# Design review: a minibinder against a bacterial NUDIX hydrolase

The starting design was a helical minibinder of 79 residues that laid its first two helices across strands and a helix of the target, a bacterial NUDIX hydrolase.

Target sequence: MAAGEPEVVAAGGILIRPGPAGPEVLVVHRPRYDDWSFPKGKQDPGETPEQTARREVGEETGITATLGPYLGVVRYRDHCDQPKVVHYWQMAPGPEPPVAPDDEVDRLLWCAPEAAARLLTYPHDRALLGRLEGHR

Starting design: GEEEARLIAAFAAIIRQLLRQGDIEFLASLYRRVGPPEYERAVQSLLREVDGGSEEARRLRQALEIADSVREAERRRAR

The predicted pose of the binder on its target:
């Protein structure tokens, strides 16, 4: 009988905006892992997952965003082999340009979902593209 | 077809963003994720839109040269 490890709770967002050739989503690059993903991070004590998603998106992108549809969870084991559950919301970005405010994230790109599918590093992030509302 | 054209346009939009950021080395590394035909077609699409003597045109040609060098080095290692 395997004793369950407590899941690390995280949350993030898929920012989507209209672009010249259709909707665009914001993806972030982390130099530590050389990966592309959606902005997300671990829940702080006392936060709801919604609060975590807003805070982490703001911290990693410099954009204040409004929560839209809930997209559900993604579960996986992180780079430390810890079970993680990540809650995702579709979000509407405010007017701020994306800014990488610290050294954890160094690049942010707006890209059409089909380009995001080629750029995103992990299958569980690519699967989230299919959950977006209004992009097809 | 139309799907391929949309993908090329999507990559061109990404490349335009990277040019504004001045990130020439990352433009070349994008090649590995996009794939050779789509990357090159997106860059050629942008080259038709900019003045051939412009800094943007120079950066686009540089990105193609760097990507070609990376592809060639990878082929030699595989052999």
């Amino acid at each position: 009988m395997a004793a369950g490890e407590p899941e690390v709770v995280a949350a993030g967002g898929i920012l989507i905006r209209p672009g010249p050739a259709g909707p665009e989503v914001l993806v972030v690059h982390r130099p530590r892992y050389d990966d592309w993903s959606f902005p997300k991070g671990k829940q702080d004590p006392g936060e709801t997952p919604e609060q975590t998603a807003r805070r982490e998106v703001g911290e990693e992108t410099g954009i204040t965003a409004t929560l839209g549809p809930y997209l559900g969870v993604v579960r996986y084991r992180d780079h430390c082999d810890q079970p993680k559950v990540v809650h995702y919301w579709q979000m509407a970005p405010g007017p701020e340009p994306p800014v990488a405010p610290d050294d954890e994230v160094d690049r942010l790109l707006w890209c059409a979902p089909e380009a995001a599918a080629r750029l995103l590093t992990y299958p569980h992030d690519r699967a989230l593209l299919g959950r977006l509302e209004g992009h097809r | 077809g139309e799907e391929e054209a949309r993908l090329i346009a999507a990559f061109a939009a990404i490349i335009r963003q990277l040019l504004r950021q001045g990130d020439i080395e990352f433009l070349a590394s994008l090649y590995r994720r996009v794939g050779p035909p789509e990357y090159e077609r997106a860059v050629q699409s942008l080259l038709r839109e900019v003045d051939g003597g412009s800094e943007e045109a120079r950066r686009l040609r540089q990105a193609l040269e760097i990507a070609d060098s990376v592809r060639e080095a990878e082929r030699r290692r595989a052999r």

Binder helix 1 ran from target E114 and R118 to the strand carrying target L109, W110 and C111. In the following loop, binder D23 paired with target R107, while helix 2 reached target D34, W36 and L119. All structures and effects on binding described here were computed, and none was measured.

## Step 1: E38F

Binder E38, in helix 3, only grazed target R118. Predicted binding after E38F was about the same, so the start remained the running best.

The phenylalanine rested against target R118, and other binder residues picked up contacts with target H29, D34 and L119. The added contact brought no evident benefit.

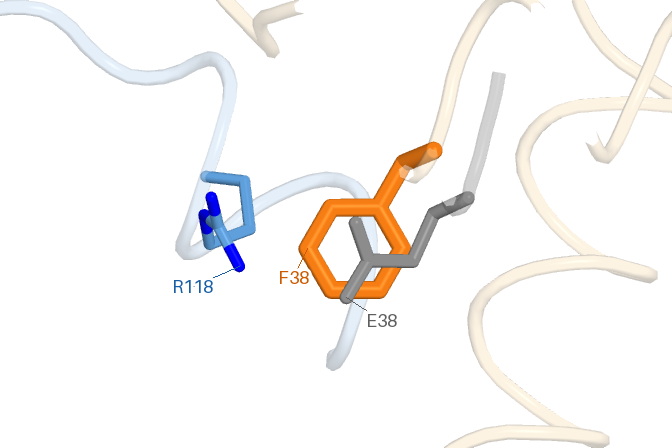
E38F beside target R118, with the old side chain in gray, the new one in orange and the target in blue. Here and below, any dashes link polar atoms that lie close in one sampled model; a bond that most other predictions lack is treated as absent in the text.

## Step 2: F26I and R33L

In binder helix 2, F26 lay against target W36 and R107. Binder R33 touched target W36 and L119 and hydrogen-bonded to the backbone of target D34 and L119. Relative to the running best, the variant reduced predicted binding, and it was dropped.

Isoleucine kept the ring's partners and added target H29, whereas leucine only touched target L119. A leucine side chain cannot hydrogen-bond, which makes R33L the likelier cause, though it was not tested alone.

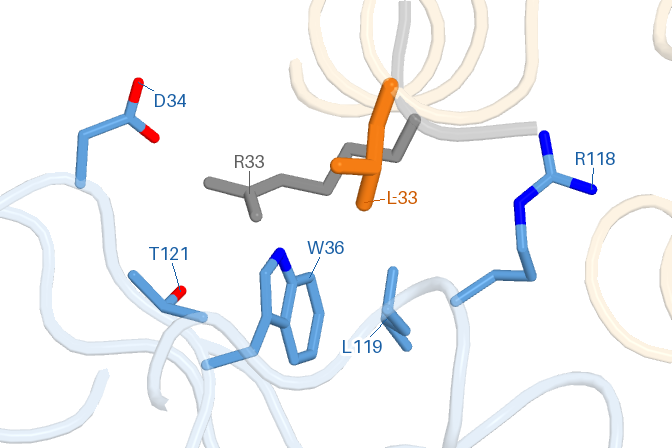
R33L with target D34, W36, R118, L119 and T121.

## Step 3: D23L and F26I

Binder D23 formed a salt bridge with target R107, and binder F26 covered target W36 and R107. The computed annotation for this pair was affinity-reducing, and neither mutation was kept.

The binder adopted a different pose in which neither new residue held a steady contact. The loop's salt bridge may help position the binder, since F26I had not brought such a shift in step 2.

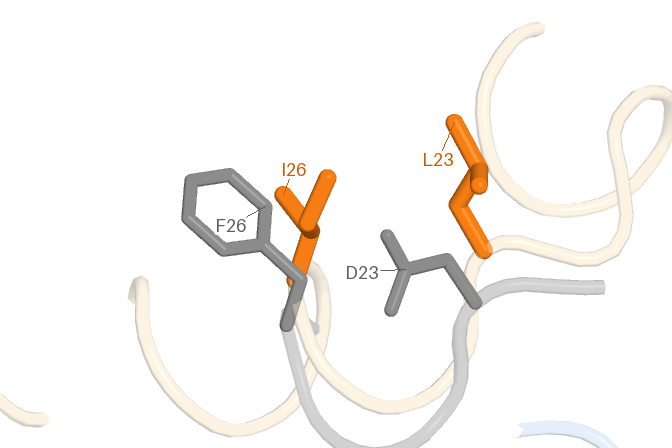
D23L and F26I, with the old binder laid onto the new pose and no target residue near enough to draw.

## Step 4: I14V

Binder I14, in helix 1, sat against target L109 and C111. Modelled affinity after I14V stood about level with that of the running best, which was retained.

Valine, shorter by a methyl group, held target C111 but lost target L109, while binder F26 gained target H29. The longer reach of isoleucine appeared dispensable.

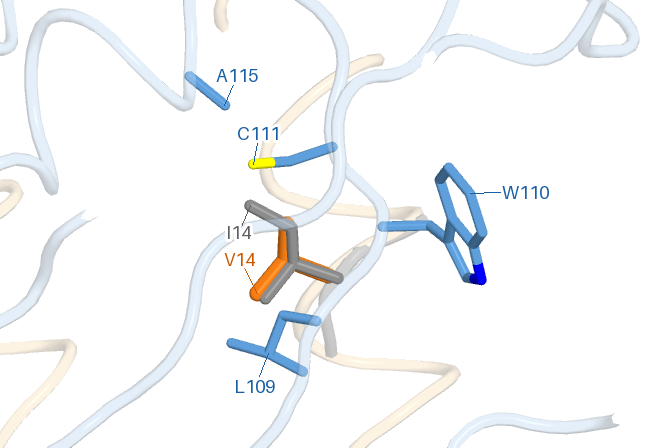
I14V with target L109, W110, C111 and A115.

## Step 5: R6Y and F26D

Binder R6 made a salt bridge with target E114, and binder F26 leaned on target W36 and R107. The predicted call was little change in binding, and the pair was set aside.

Tyrosine contacted target A112 and hydrogen-bonded to target E114. Aspartate paired with target R107 but came close to the like charge of target D106. Gains and costs may have cancelled, even with new hydrogen bonds from binder Q21 and S29.

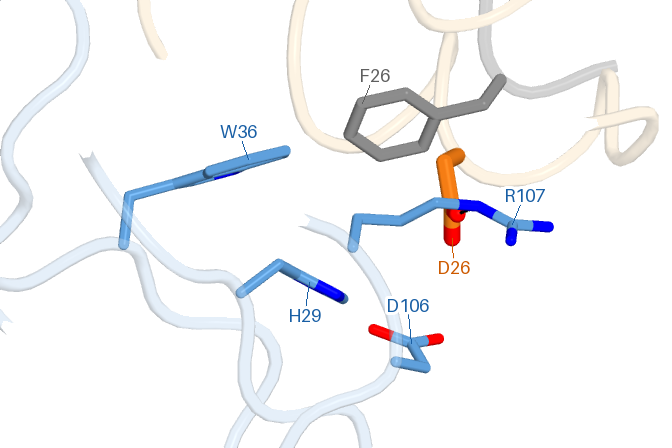
F26D with target H29, W36, D106 and R107.

## Step 6: F11E

Binder F11, in helix 1, rested on target A115 and R118. Binding after F11E was predicted to be weaker, so phenylalanine stayed.

Glutamate formed a salt bridge with target R118 but left target A115. An ion pair probably could not repay the cost of placing a charge beside this small nonpolar patch.

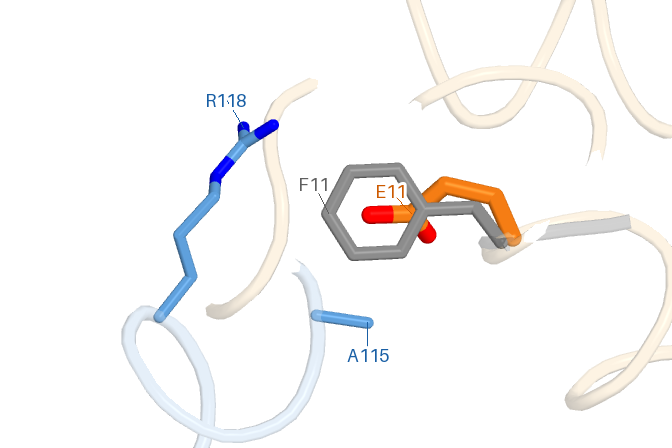
F11E with target A115 and R118.

## Step 7: F26V

Binder F26, against target W36 and R107, was now changed alone. The variant improved predicted binding and became the running best.

Valine touched target H29, W36 and R107. Binder S29 gained hydrogen bonds to target D34 and W36, and binder L18 reached target R107. A compact nonpolar residue plausibly let its neighbours settle closer. The earlier isoleucine and aspartate came with other mutations, so their own effects remained unresolved.

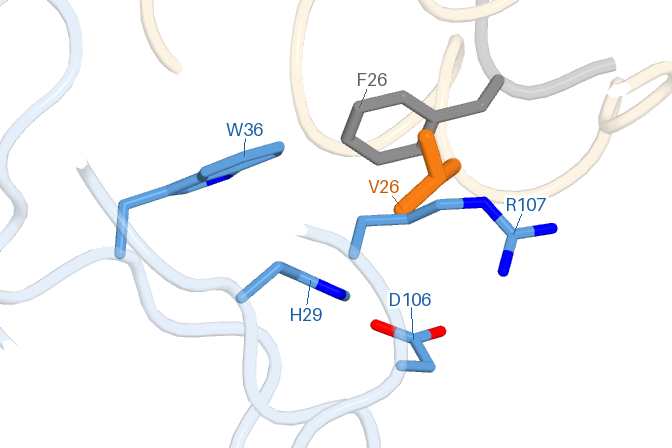
F26V with target H29, W36, D106 and R107.

## Step 8: L18V and Q21W

Near the end of binder helix 1, L18 contacted target R107 and L109, while Q21 only brushed target R107 and L108. Computed affinity after the pair stood above that of the running best, and both mutations were carried forward.

Tryptophan spread over target R107 and L109, and valine kept target L109. Binder L30 also met target L119, and binder R33 bonded to the backbone of target R118. The smaller valine may have made room for the indole, but their contributions were not separated.

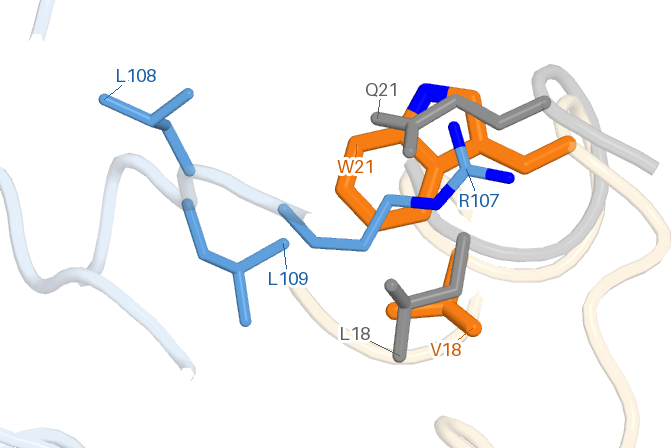
L18V and Q21W with target R107, L108 and L109.

## Step 9: R6M and L7H

In the running best, binder R6 made only glancing contact with target E114, while binder L7 lay against it. The predicted call was a large loss of binding, and the pair was rejected.

Methionine and histidine made much the same contacts as the residues they replaced, so the contacts did not explain the loss.

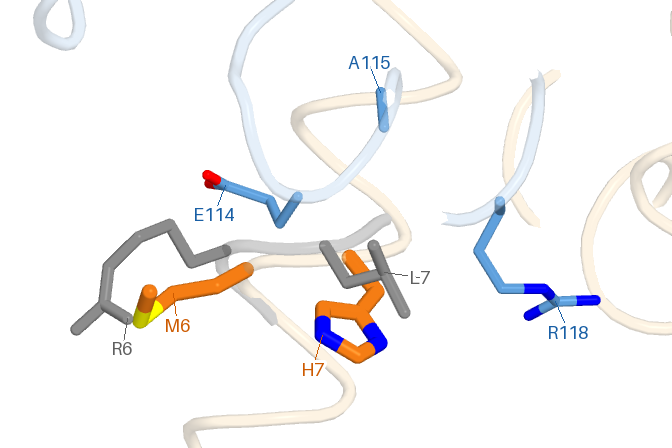
R6M and L7H with target E114, A115 and R118.

## Step 10: I14V

Binder I14 still touched target L109 and C111 when I14V was tried in the updated background. Expected binding was about the same, and isoleucine stayed.

This time valine retained those partners. Binder R6 regained its salt bridge with target E114, and binder R33 met target W36. Either branched side chain seemed to fit this surface.

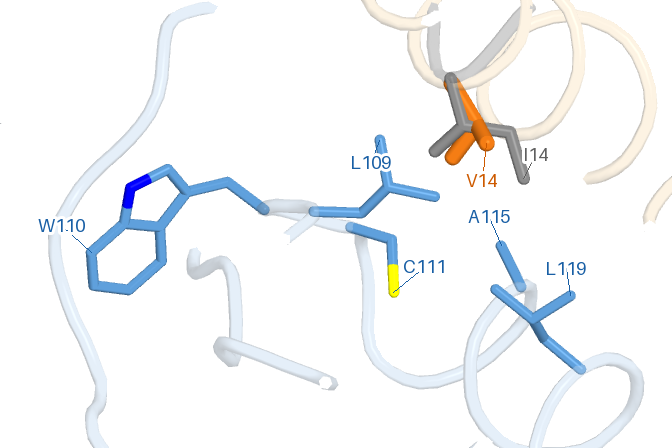
I14V with target L109, W110, C111, A115 and L119.

## Step 11: S29Y and R32K

In binder helix 2, S29 hydrogen-bonded to target D34 and W36, and binder R32 formed a salt bridge with target D34. The variant sharply reduced predicted binding and was discarded.

Tyrosine lay on target W36 and L119 and bonded to the latter's backbone, while lysine found no stable partner. Binder L30 lost its contact with target L119, and binder R33 its hydrogen bond there. Losing the hold on target D34 and crowding by the ring were both plausible causes.

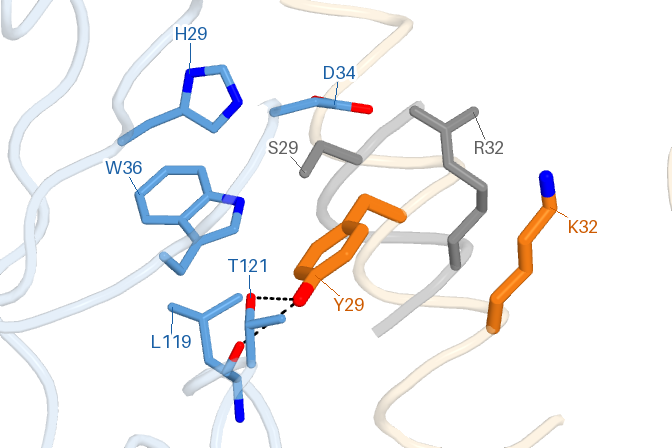
S29Y and R32K with target H29, D34, W36, L119 and T121.

## Step 12: F11I and E25K

Binder F11 covered target A115 and R118, whereas binder E25, in helix 2, had no lasting target contact. The pair was annotated as affinity-enhancing in the prediction and entered the running best.

Isoleucine just skimmed target A115, and lysine had no steady partner, but binder L7 and V34 now met target R118. Removing the ring may have let them close around that arginine. A longer-range effect of the charge reversal could not be excluded.

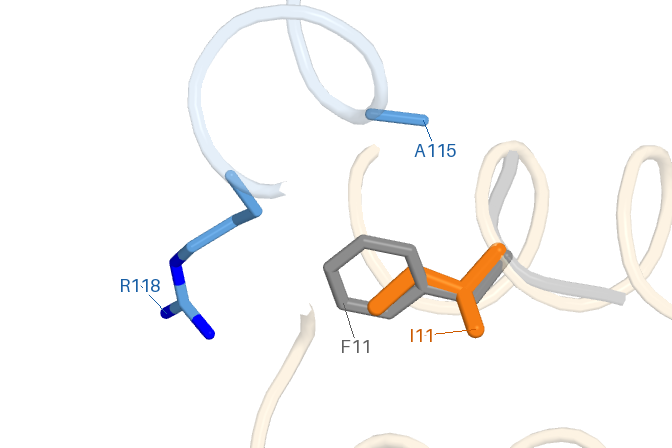
F11I with target A115 and R118.

## Step 13: I24L and Y31F

Neither binder I24, in the loop, nor binder Y31, in helix 2, engaged the target consistently. Predicted affinity stood roughly level with that of the running best, and the pair was not adopted.

The replacements also stayed off the interface, which fits a neutral result for conservative changes. Binder E38 gained contact with target R118, while binder R33 lost its bond to that residue's backbone.

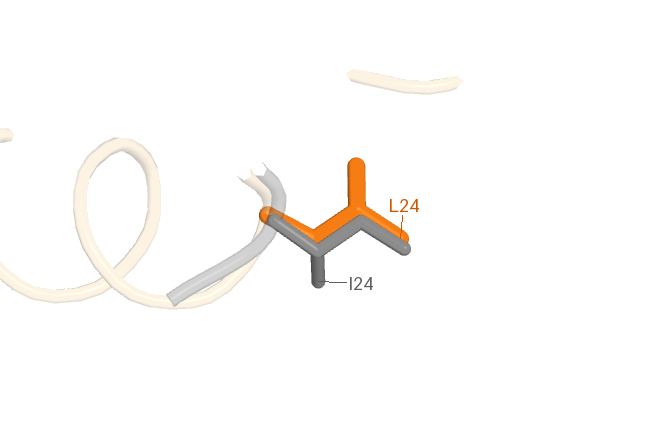
I24L, with no target residue close enough to draw.

## Step 14: R6Y and Q17W

Binder R6 paired with target E114. Binder Q17 lay on target L109 and hydrogen-bonded to the backbone of target W110. The predicted call was much weaker binding, and the running best was unchanged.

The variant could not be placed reliably, so no new contacts could be read. R6Y had been tolerated alongside F26D in step 5, which cast suspicion on Q17W. A bulky indole would probably struggle to reproduce glutamine's bond to the strand.

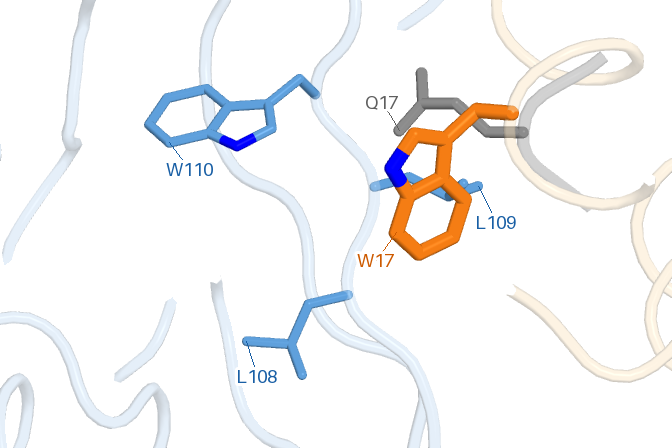
Q17W with target L108, L109 and W110, the variant laid onto the earlier design's pose.

## Step 15: I14V

Binder I14 now rested only on target C111. Modelled binding after I14V was again about the same, and the mutation was not kept.

Valine touched target L109 as well as C111. Contact between this position and target L109 thus came and went with little apparent consequence.

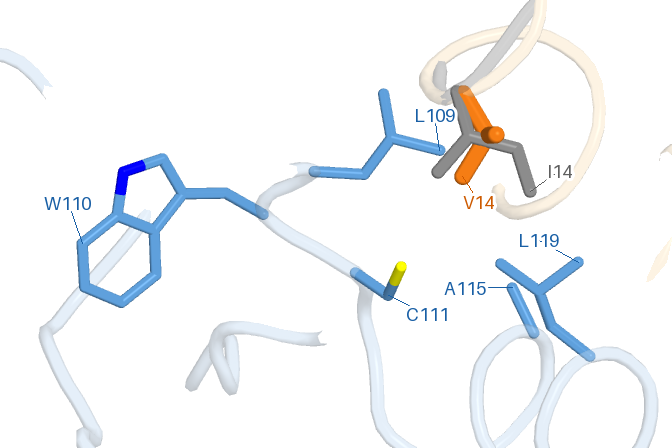
I14V with target L109, W110, C111, A115 and L119.

## Step 16: W21Q and R33N

Binder W21 covered target R107 and L109. Binder R33 bonded to the backbone of target R118, L119 and L120, but sat near the like charge of target R126. The variant improved computed binding and became the running best.

The restored glutamine hydrogen-bonded to the backbone of target L108. Asparagine kept the packing and backbone bond at target L119 and added a bond to target T121. Binder D23 gained a backbone hydrogen bond with target R107 and no longer sat near target D106. Better hydrogen bonding with less repulsion was a likely explanation, though neither mutation was isolated.

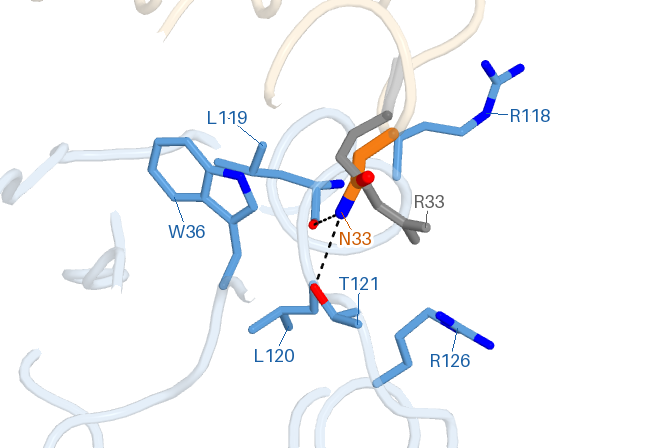
R33N with target W36, R118, L119, L120, T121 and R126.

## Step 17: N33I

Binder N33 hydrogen-bonded to target T121 and the backbone of target L119. The computed annotation for N33I was strongly affinity-reducing, so asparagine stayed.

Isoleucine kept only nonpolar contact with target L119. Binder Q21 and D23 also lost their new hydrogen bonds, and binder V26 left target H29. Consistent with step 2, this single mutation suggested that position 33 needs a hydrogen-bonding side chain.

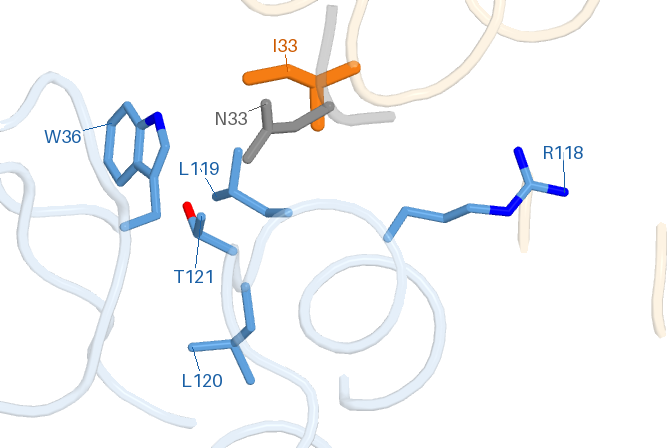
N33I with target W36, R118, L119, L120 and T121.

## Step 18: I11Y and I14V

Binder I11 lightly touched target A115, and binder I14 sat on target C111. Predicted affinity after the pair stood far below that of the running best, and neither was kept.

Valine held target C111. Tyrosine covered target A115 and R118, and binder L7 lost target R118. Because I14V alone had been neutral, the ring was the likelier cause, perhaps undoing part of the rearrangement in step 12.

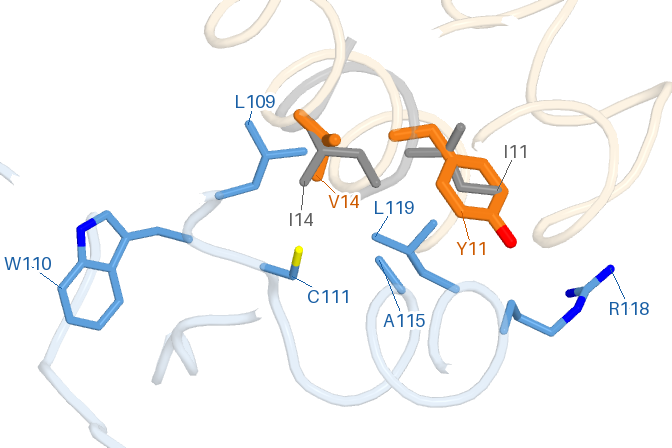
I11Y and I14V with target L109, C111, A115 and R118 among the residues drawn.

## The final design

The best design came from step 16 and was predicted to bind far better than the start, with a confidently modelled interface. It carried F11I, L18V, E25K, F26V and R33N, position 21 having returned to glutamine.

Final design: GEEEARLIAAIAAIIRQVLRQGDIKVLASLYRNVGPPEYERAVQSLLREVDGGSEEARRLRQALEIADSVREAERRRAR

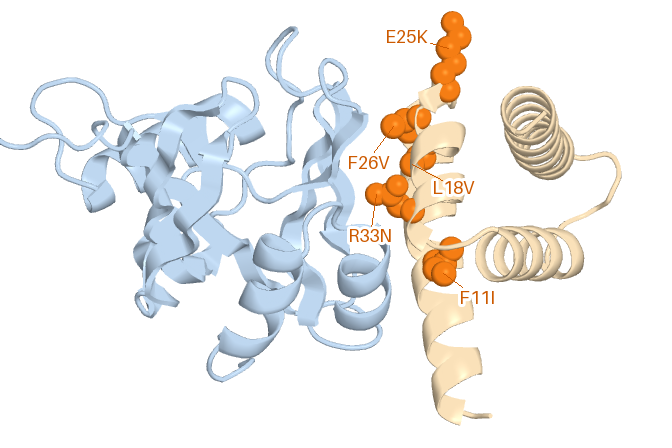
The final complex, with the target in pale blue, the binder in pale orange and side chains that differ from the start as orange spheres.

## What this target wants from a binder

Along binder helix 1, the predictions favored aliphatic side chains: L7 against target E114 and R118, isoleucine at 11, isoleucine or valine at 14 against target C111, and V18 against target L109. In helix 2 they favored a compact V26 against target H29, W36 and R107.

Around this packing they favored polar anchors. Binder Q17 and Q21 bonded to the backbone of target W110 and L108, binder S29 to target D34 and W36, and binder N33 to target L119 and T121. Binder V34 held target R118 through its backbone. Salt bridges joined binder R6, D23, R32 and E38 to target E114, R107, D34 and R118, respectively.

The clearest things to avoid were glutamate at binder position 11 and a nonpolar residue at 33. On the less direct evidence of paired mutations, the predictions also disfavored aromatic rings at 11, 17 and 29, loss of the salt bridges from 23 and 32, and R6M together with L7H.